# A nanobody interface on bacterial ThiS

The surface covered here, on the thiamine biosynthesis protein ThiS, spans two strands carrying valines and glutamates, the neighbouring loops, and a phenylalanine and methionine near the C-terminus. All structures and effects on binding come from computational prediction, not from measurement.

Target: MHLMVNGQEKELAAGSTVADLVADCGFRPGSVVVERNEEIVSGEAWRDVQLATDDVIEIVQFMGGGC

Starting nanobody: QVQLVESGGGLVQAGASLRLSCAASGSSSFLYYAIFGWYRQAPGKQRELVAAINNETGYTNYADSVKGRFTISRDRAKNMVYLQMNSLKPEDTAVYYCNFERLSKGRLVESWGQGTQVTVSS

A model of the two together, with the target as the first chain:
Amino acid sequence: MHLMVNGQEKELAAGSTVADLVADCGFRPGSVVVERNEEIVSGEAWRDVQLATDDVIEIVQFMGGGC
Amino acid sequence: QVQLVESGGGLVQAGASLRLSCAASGSSSFLYYAIFGWYRQAPGKQRELVAAINNETGYTNYADSVKGRFTISRDRAKNMVYLQMNSLKPEDTAVYYCNFERLSKGRLVESWGQGTQVTVSS
Repeated sequence: MHLMVNGQEKELAAGSTVADLVADCGFRPGSVVVERNEEIVSGEAWRDVQLATDDVIEIVQFMGGGC
Repeated sequence: QVQLVESGGGLVQAGASLRLSCAASGSSSFLYYAIFGWYRQAPGKQRELVAAINNETGYTNYADSVKGRFTISRDRAKNMVYLQMNSLKPEDTAVYYCNFERLSKGRLVESWGQGTQVTVSS
């Protein structure tokens, strides 16, 4: 599936969660703040929130970079 | 609007300790999902990250130059962020800035304090 992460197109396996995306970007659990479609995803919910095609994801970290 | 006020800077000798404080004003619900950071800028140098903390999770990160000497912490009930600086060196001399960042409605919201001077003499 294709989605937008920090303004760039990214491809992930179907059924991927927010936790899977964060790990794929090289971030450790709890190290970033994630917004999906303009709504914050609590760190507790990352494993339970499934991503969908054309989702718009913003990830905030110290020092930028990552995905 | 989030306002940040730093305190705790001063002049100390090498090997001493200082504790910086950052008071954040704003609704606790808005501050909850923030990343707070301490940055520093020495004369003639670019501002650099010293330490950051995810206010929700407590996850911390440090610049290599301060690992083992500095500790960032937060008190969510008081909306305070701290930087404990131990074993200070002359190269730690800088203005230290508190920083606030979070996402809101698809964009980054950021605030900076005015800074507090830390001077470490040899």

Residues are numbered sequentially along each chain, not by an antibody scheme. Every mutation is in the nanobody, and each round is compared with the parent sequence, the best design up to that point.

## The CDR2 edge

Round 1 introduces Thr57→Asn in CDR2, and predicted binding is reduced. Both residues hydrogen-bond to the backbone of target Gly30, but only threonine also packs against it. The nanobody's Asn54 loses its bond to the target's Val32 backbone as well, suggesting a disturbance along the loop.

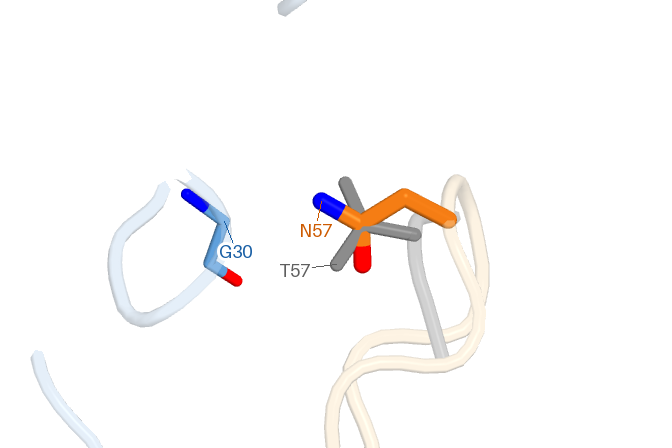
Thr57→Asn beside target Gly30, with the old side chain gray, the new one orange and target residues blue. In every panel, a dashed line is a polar contact in that particular model; only those that persist from model to model count as bonds in the text.

Glu56→Leu, also in CDR2, underperforms severely in silico in round 2. The glutamate hydrogen-bonds to target Ser42 and the Gly43 backbone, which a leucine side chain cannot do. That loss probably explains why no reliable complex emerges.

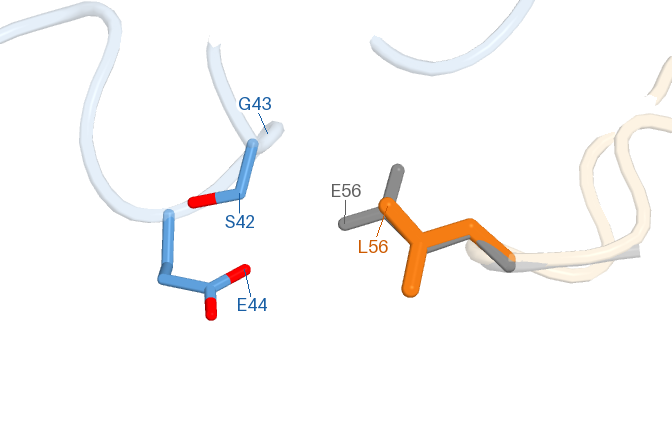
Glu56→Leu with target Ser42, Gly43 and Glu44.

## The strands and the Phe62 patch

With Leu103→Phe in CDR3, round 3 leaves predicted binding essentially unchanged. The ring keeps leucine's contacts with target Glu35, Glu58, Ile59 and Val60 but misses Val33. Elsewhere, nanobody Arg102 reaches target Ile40 while Leu108 leaves target Val60, so gains and losses may cancel.

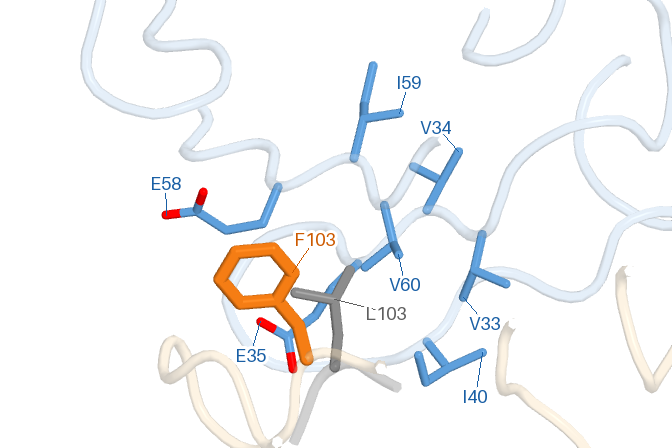
Leu103→Phe among target Val33, Glu35, Glu58, Ile59 and Val60.

In round 4, Asn61→Leu in CDR2 comes out behind in the prediction. Leucine lies against target Phe62 as asparagine does, but framework Leu49 loses touch with that ring. Added hydrophobicity here seems to displace a neighbour without extending the interface.

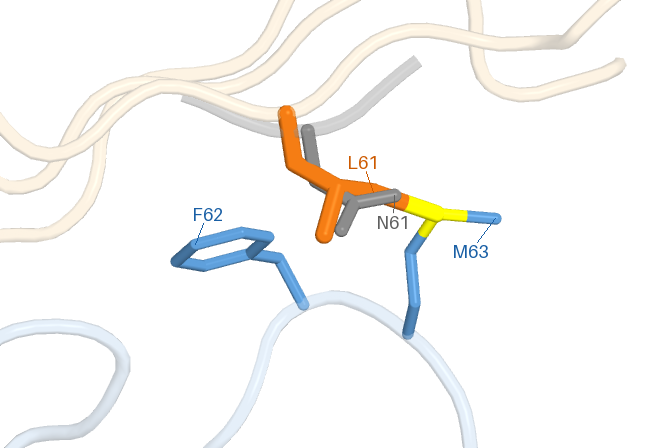
Asn61→Leu next to target Phe62 and Met63.

Round 5 combines Tyr59→Gly and Asn61→Tyr in CDR2 with Gly106→Ser in CDR3, and predicted binding is sharply reduced, with no dependable placement on the target. In the parent sequence, Tyr59 covers target Arg28, Gly30 and Ser31, Asn61 meets Phe62, and the Gly106 backbone bonds to Glu35. Removing a ring, crowding Phe62 or restricting a flexible backbone could each contribute.

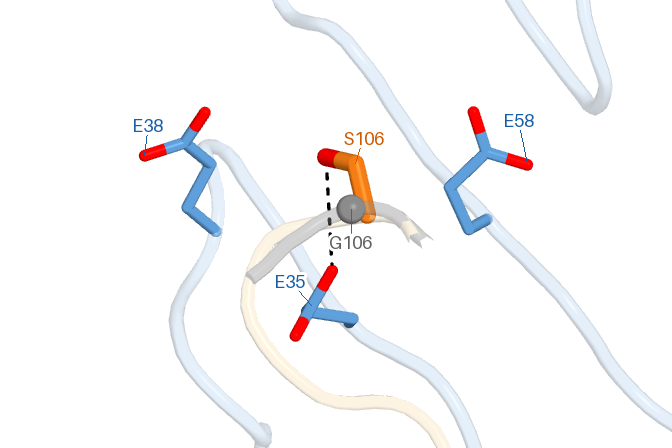
Gly106→Ser near target Glu35, Glu38 and Glu58.

Asn61→Arg underperforms in silico in round 6. Contact with target Phe62 persists, while nanobody Leu103 slips off target Ile59. As with leucine, a larger side chain finds no new partner, which suggests that compact asparagine fits better.

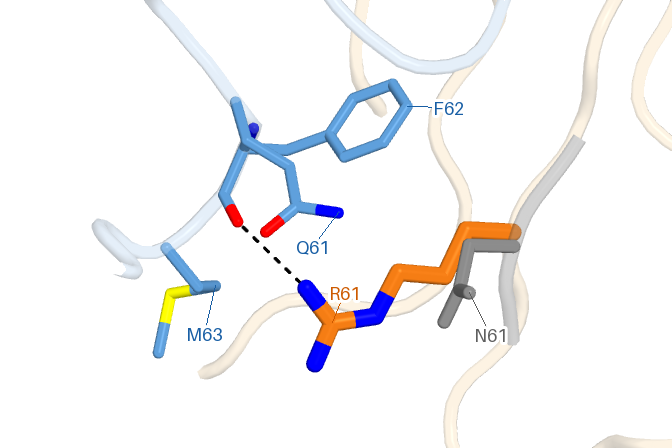
Asn61→Arg with target Gln61, Phe62 and Met63.

Round 7 shortens a CDR3 side chain through Leu108→Val, with no appreciable predicted effect. Valine lacks leucine's steady contact with target Val60. Nanobody Glu101 now meets Val60 and framework Tyr39 meets target Met63, perhaps compensating.

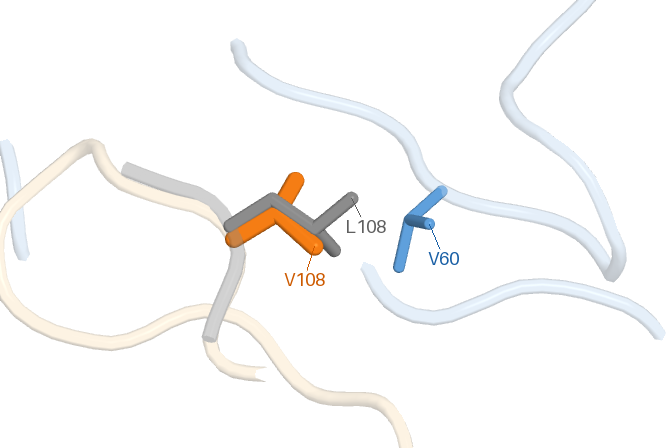
Leu108→Val beside target Val60.

Ser104→Val, in CDR3, outperforms the parent sequence in silico in round 8 and is carried forward. Either residue only grazes target Glu35, and nanobody Leu103 loses target Ile59, so the contacts do not explain the gain. A branched side chain might steady the loop.

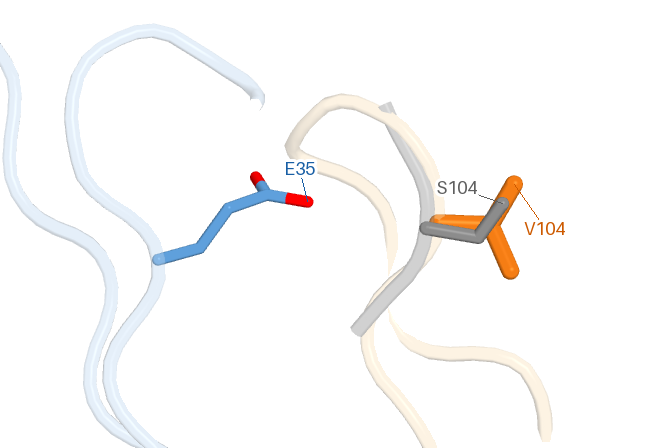
Ser104→Val near target Glu35.

## The Gly30 loop and its surroundings

In round 9, Asn54→Phe in CDR2 finishes level with the parent sequence in the prediction. Hydrogen bonds to the target's Gly30 and Val32 backbone give way to packing on Ser31, Val32, Val33 and Gln61. Nonpolar contact can apparently stand in for polar bonding here.

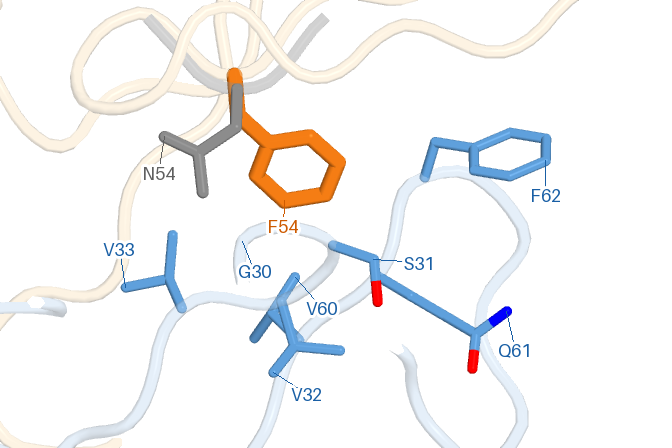
Asn54→Phe against target Gly30, Ser31, Val32, Val33 and Gln61.

Round 10 joins Ile35→Trp in CDR1, Glu56→Ser in CDR2 and Lys105→His in CDR3; the variant falls far behind in the prediction and cannot be placed with confidence. Tryptophan may be too bulky for Ile35's site against target Val33, Val60 and Phe62. Serine may be too short for Glu56's bonds to target Ser42 and Gly43. Histidine replaces a lysine that lies along target Glu38 and bonds to Glu35 through its backbone. These effects cannot be separated.

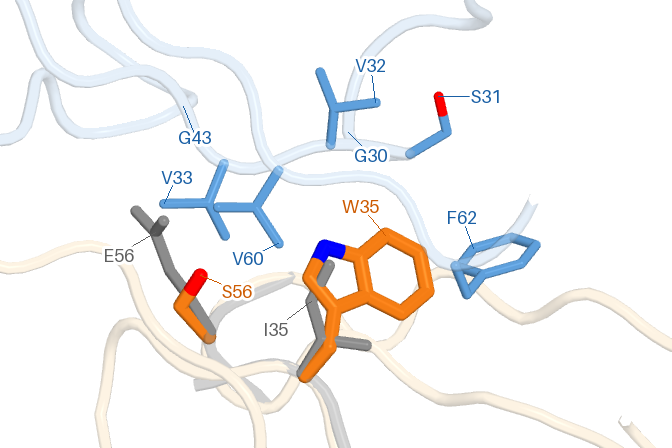
Ile35→Trp and Glu56→Ser, laid onto the parent's pose, with target Val33, Gly43, Val60 and Phe62.

Tyr33→Leu and Ile35→Val in CDR1, together with Lys105→Arg, greatly reduce predicted binding in round 11. No trustworthy pose remains. Smaller CDR1 side chains may weaken the packing of Tyr33 on target Ile40 and of Ile35 on target Val33, Val60 and Phe62. Arginine preserves the charge beside target Glu38, though no mutation is tested alone.

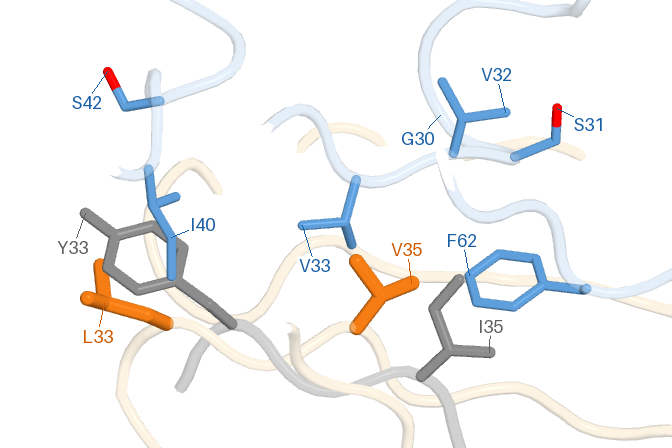
Ile35→Val and Tyr33→Leu with target Val33, Ile40, Ser42 and Phe62.

In round 12, Thr57→His underperforms by a wide margin in silico. Threonine's bond and packing at target Gly30 give way to an unresolved complex, possibly because a ring is hard to fit so close to the target backbone.

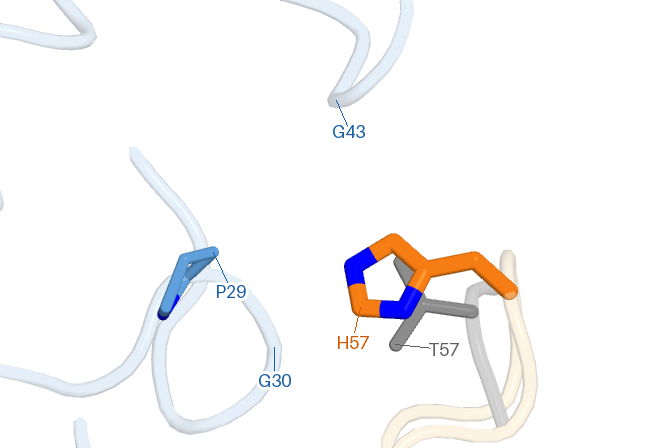
Thr57→His near target Pro29, Gly30 and Gly43.

Predicted binding is reduced by Tyr59→Trp in round 13. Tryptophan keeps target Gly30 and Ser31 but loses Arg28, although nanobody Asn61 gains target Met63. Tyrosine's shape appears better matched to this loop.

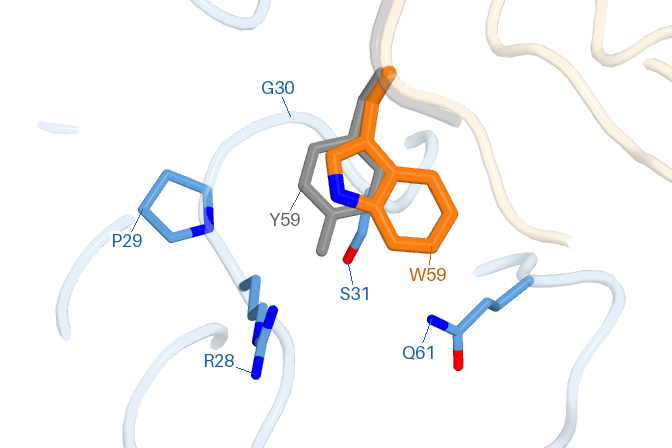
Tyr59→Trp over target Arg28, Gly30 and Ser31.

Round 14 tests Asn54→Asp, which comes out far behind in the prediction and gives no credible pose. Asparagine bonds to the target's Gly30 and Val32 backbone. Since phenylalanine is tolerated without those bonds, the likelier problem is a negative charge buried near backbone carbonyls.

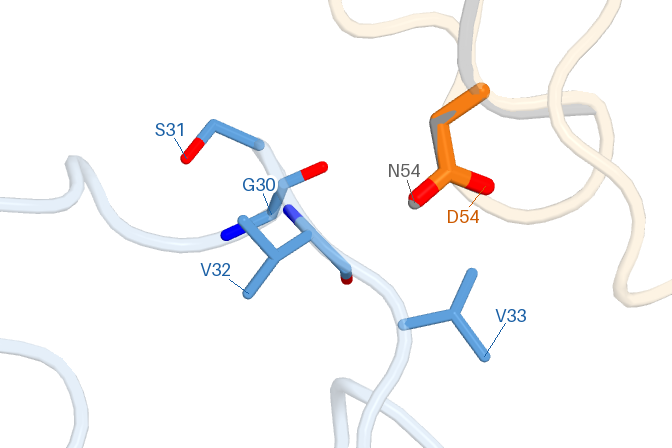
Asn54→Asp, laid onto the parent's pose, with target Gly30, Ser31, Val32 and Val33.

## The C-terminal segment

Glu101→Arg in CDR3 leaves predicted binding about the same in round 15. Glutamate only skims target Val60 and Gln61, whereas arginine packs on Val60 and bonds to the Gln61 backbone. Nanobody Ile35 also gains target Gln61, and Tyr39 bonds to the target's Phe62 backbone. The cost of burying a charge may offset these additions.

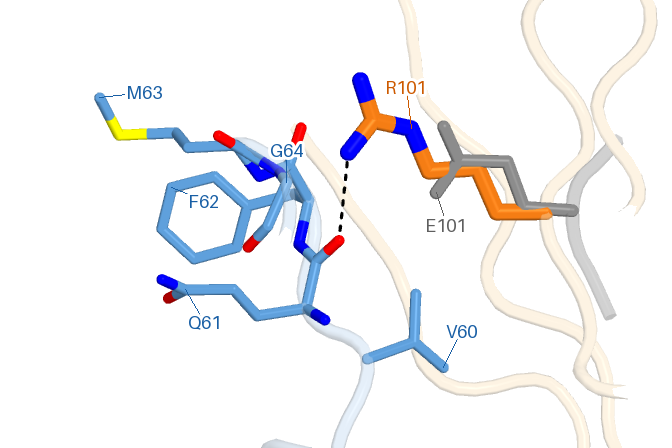
Glu101→Arg along target Val60, Gln61, Phe62 and Met63.

In round 16, Glu101→Ile improves predicted binding and enters the parent sequence. Unlike glutamate, isoleucine rests on target Phe62 and Met63. Framework Tyr39 takes over from Leu49 at Met63, also bonding to its backbone, and nanobody Ile35 gains target Gln61. A nonpolar side chain plausibly suits this hydrophobic patch better than either charge.

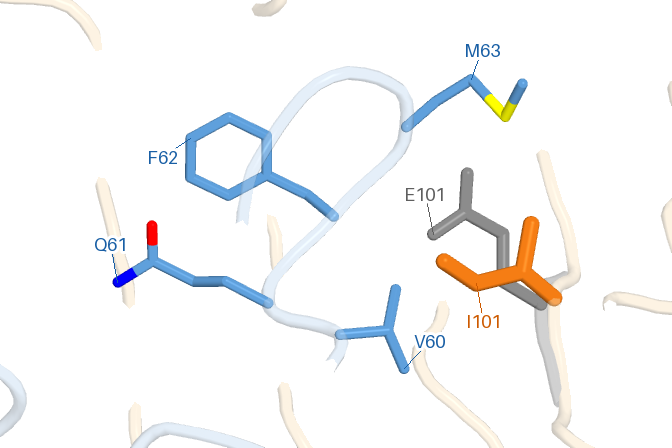
Glu101→Ile with target Val60, Gln61, Phe62 and Met63.

## CDR2 and CDR3 together

Round 17 combines Asn54→Ile, Thr57→Asn and Lys105→Arg, comes out ahead in the prediction, and becomes the parent sequence. Ile54 trades bonds to the target backbone for packing on Ser31 and Val32. Asn57 keeps the bond to target Gly30 without the packing, and Arg105 reproduces lysine's contacts with target Glu35 and Glu38. Nanobody Tyr59 loses target Arg28, and Leu103 loses target Val33. No single mutation can be credited, but Asn57 may be acceptable now because position 54 no longer relies on the bond disrupted in round 1.

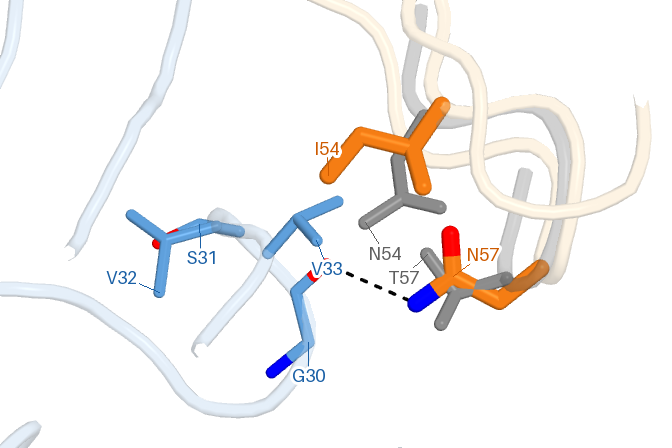
Asn54→Ile and Thr57→Asn along target Gly30, Ser31, Val32 and Val33.

Ile54→Asn, Ile101→Glu and Arg105→Lys together underperform heavily in silico in round 18. Asn54 regains the bond to target Gly30 but not to Val32, Glu101 merely brushes target Val60, and Lys105 keeps arginine's contacts. Framework Tyr39 and Leu49 lose packing on target Met63 and Phe62, respectively. Nanobody Tyr59 gains target Arg28 and Phe62, and Ile35 gains Phe62, apparently too little to offset losing both isoleucines.

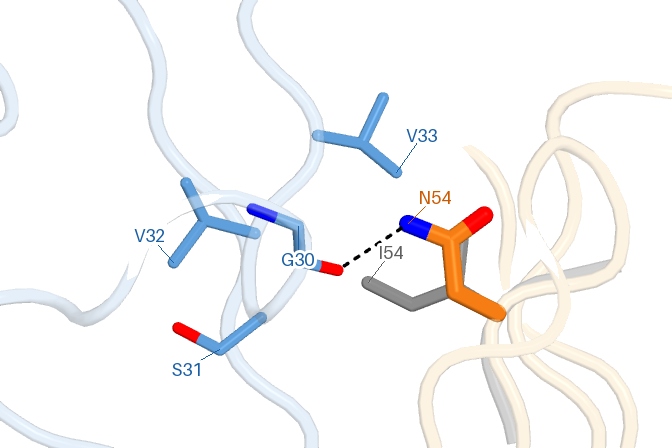
Ile54→Asn beside target Gly30, Ser31, Val32 and Val33.

## The complete interface

The best design overall comes from round 17 and carries Asn54→Ile, Thr57→Asn, Glu101→Ile, Ser104→Val and Lys105→Arg. Its interface is confidently modelled, and its predicted binding far exceeds that of the starting nanobody.

Final nanobody: QVQLVESGGGLVQAGASLRLSCAASGSSSFLYYAIFGWYRQAPGKQRELVAAIINENGYTNYADSVKGRFTISRDRAKNMVYLQMNSLKPEDTAVYYCNFIRLVRGRLVESWGQGTQVTVSS

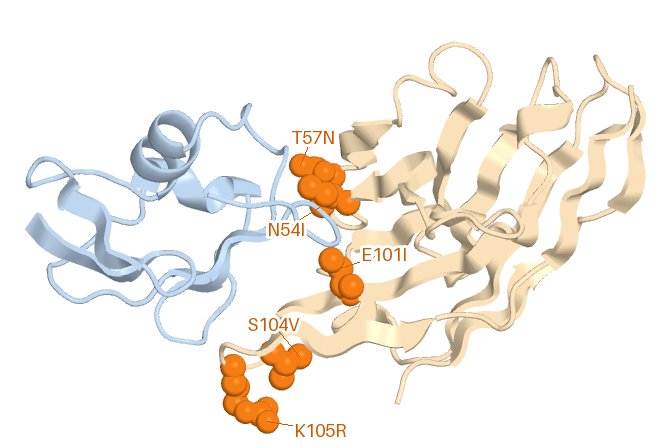
The final complex, with the target pale blue, the nanobody pale orange and side chains that differ from the start as orange spheres.

The predictions favor nonpolar cover for target Val33, Val60, Phe62 and Met63, supplied by nanobody Ile35, Ile101, Leu103 and Leu108 with framework Tyr39 and Leu49. Positions 103 and 108 tolerate some change in size, while position 61 does better with asparagine than with leucine or arginine.

Around this patch, the modelled interface uses Glu56 to hydrogen-bond to target Ser42 and Gly43, Tyr33 to cover Ile40, and the backbone at positions 105 and 106 to hold Glu35, with a long basic side chain beside Glu38. Valine is preferred to serine at 104, for reasons that remain unclear. The target's Gly30 loop is best served by Tyr59, a small hydrogen-bonding residue at 57 and an uncharged one at 54, with Ile54 and Asn57 favored only as tested together, alongside Arg105.

The predictions argue against aspartate at 54, histidine at 57, tryptophan at 59 and the loss of Glu56. Resizing Ile35 also warrants caution, although it is tried only in combination with other mutations.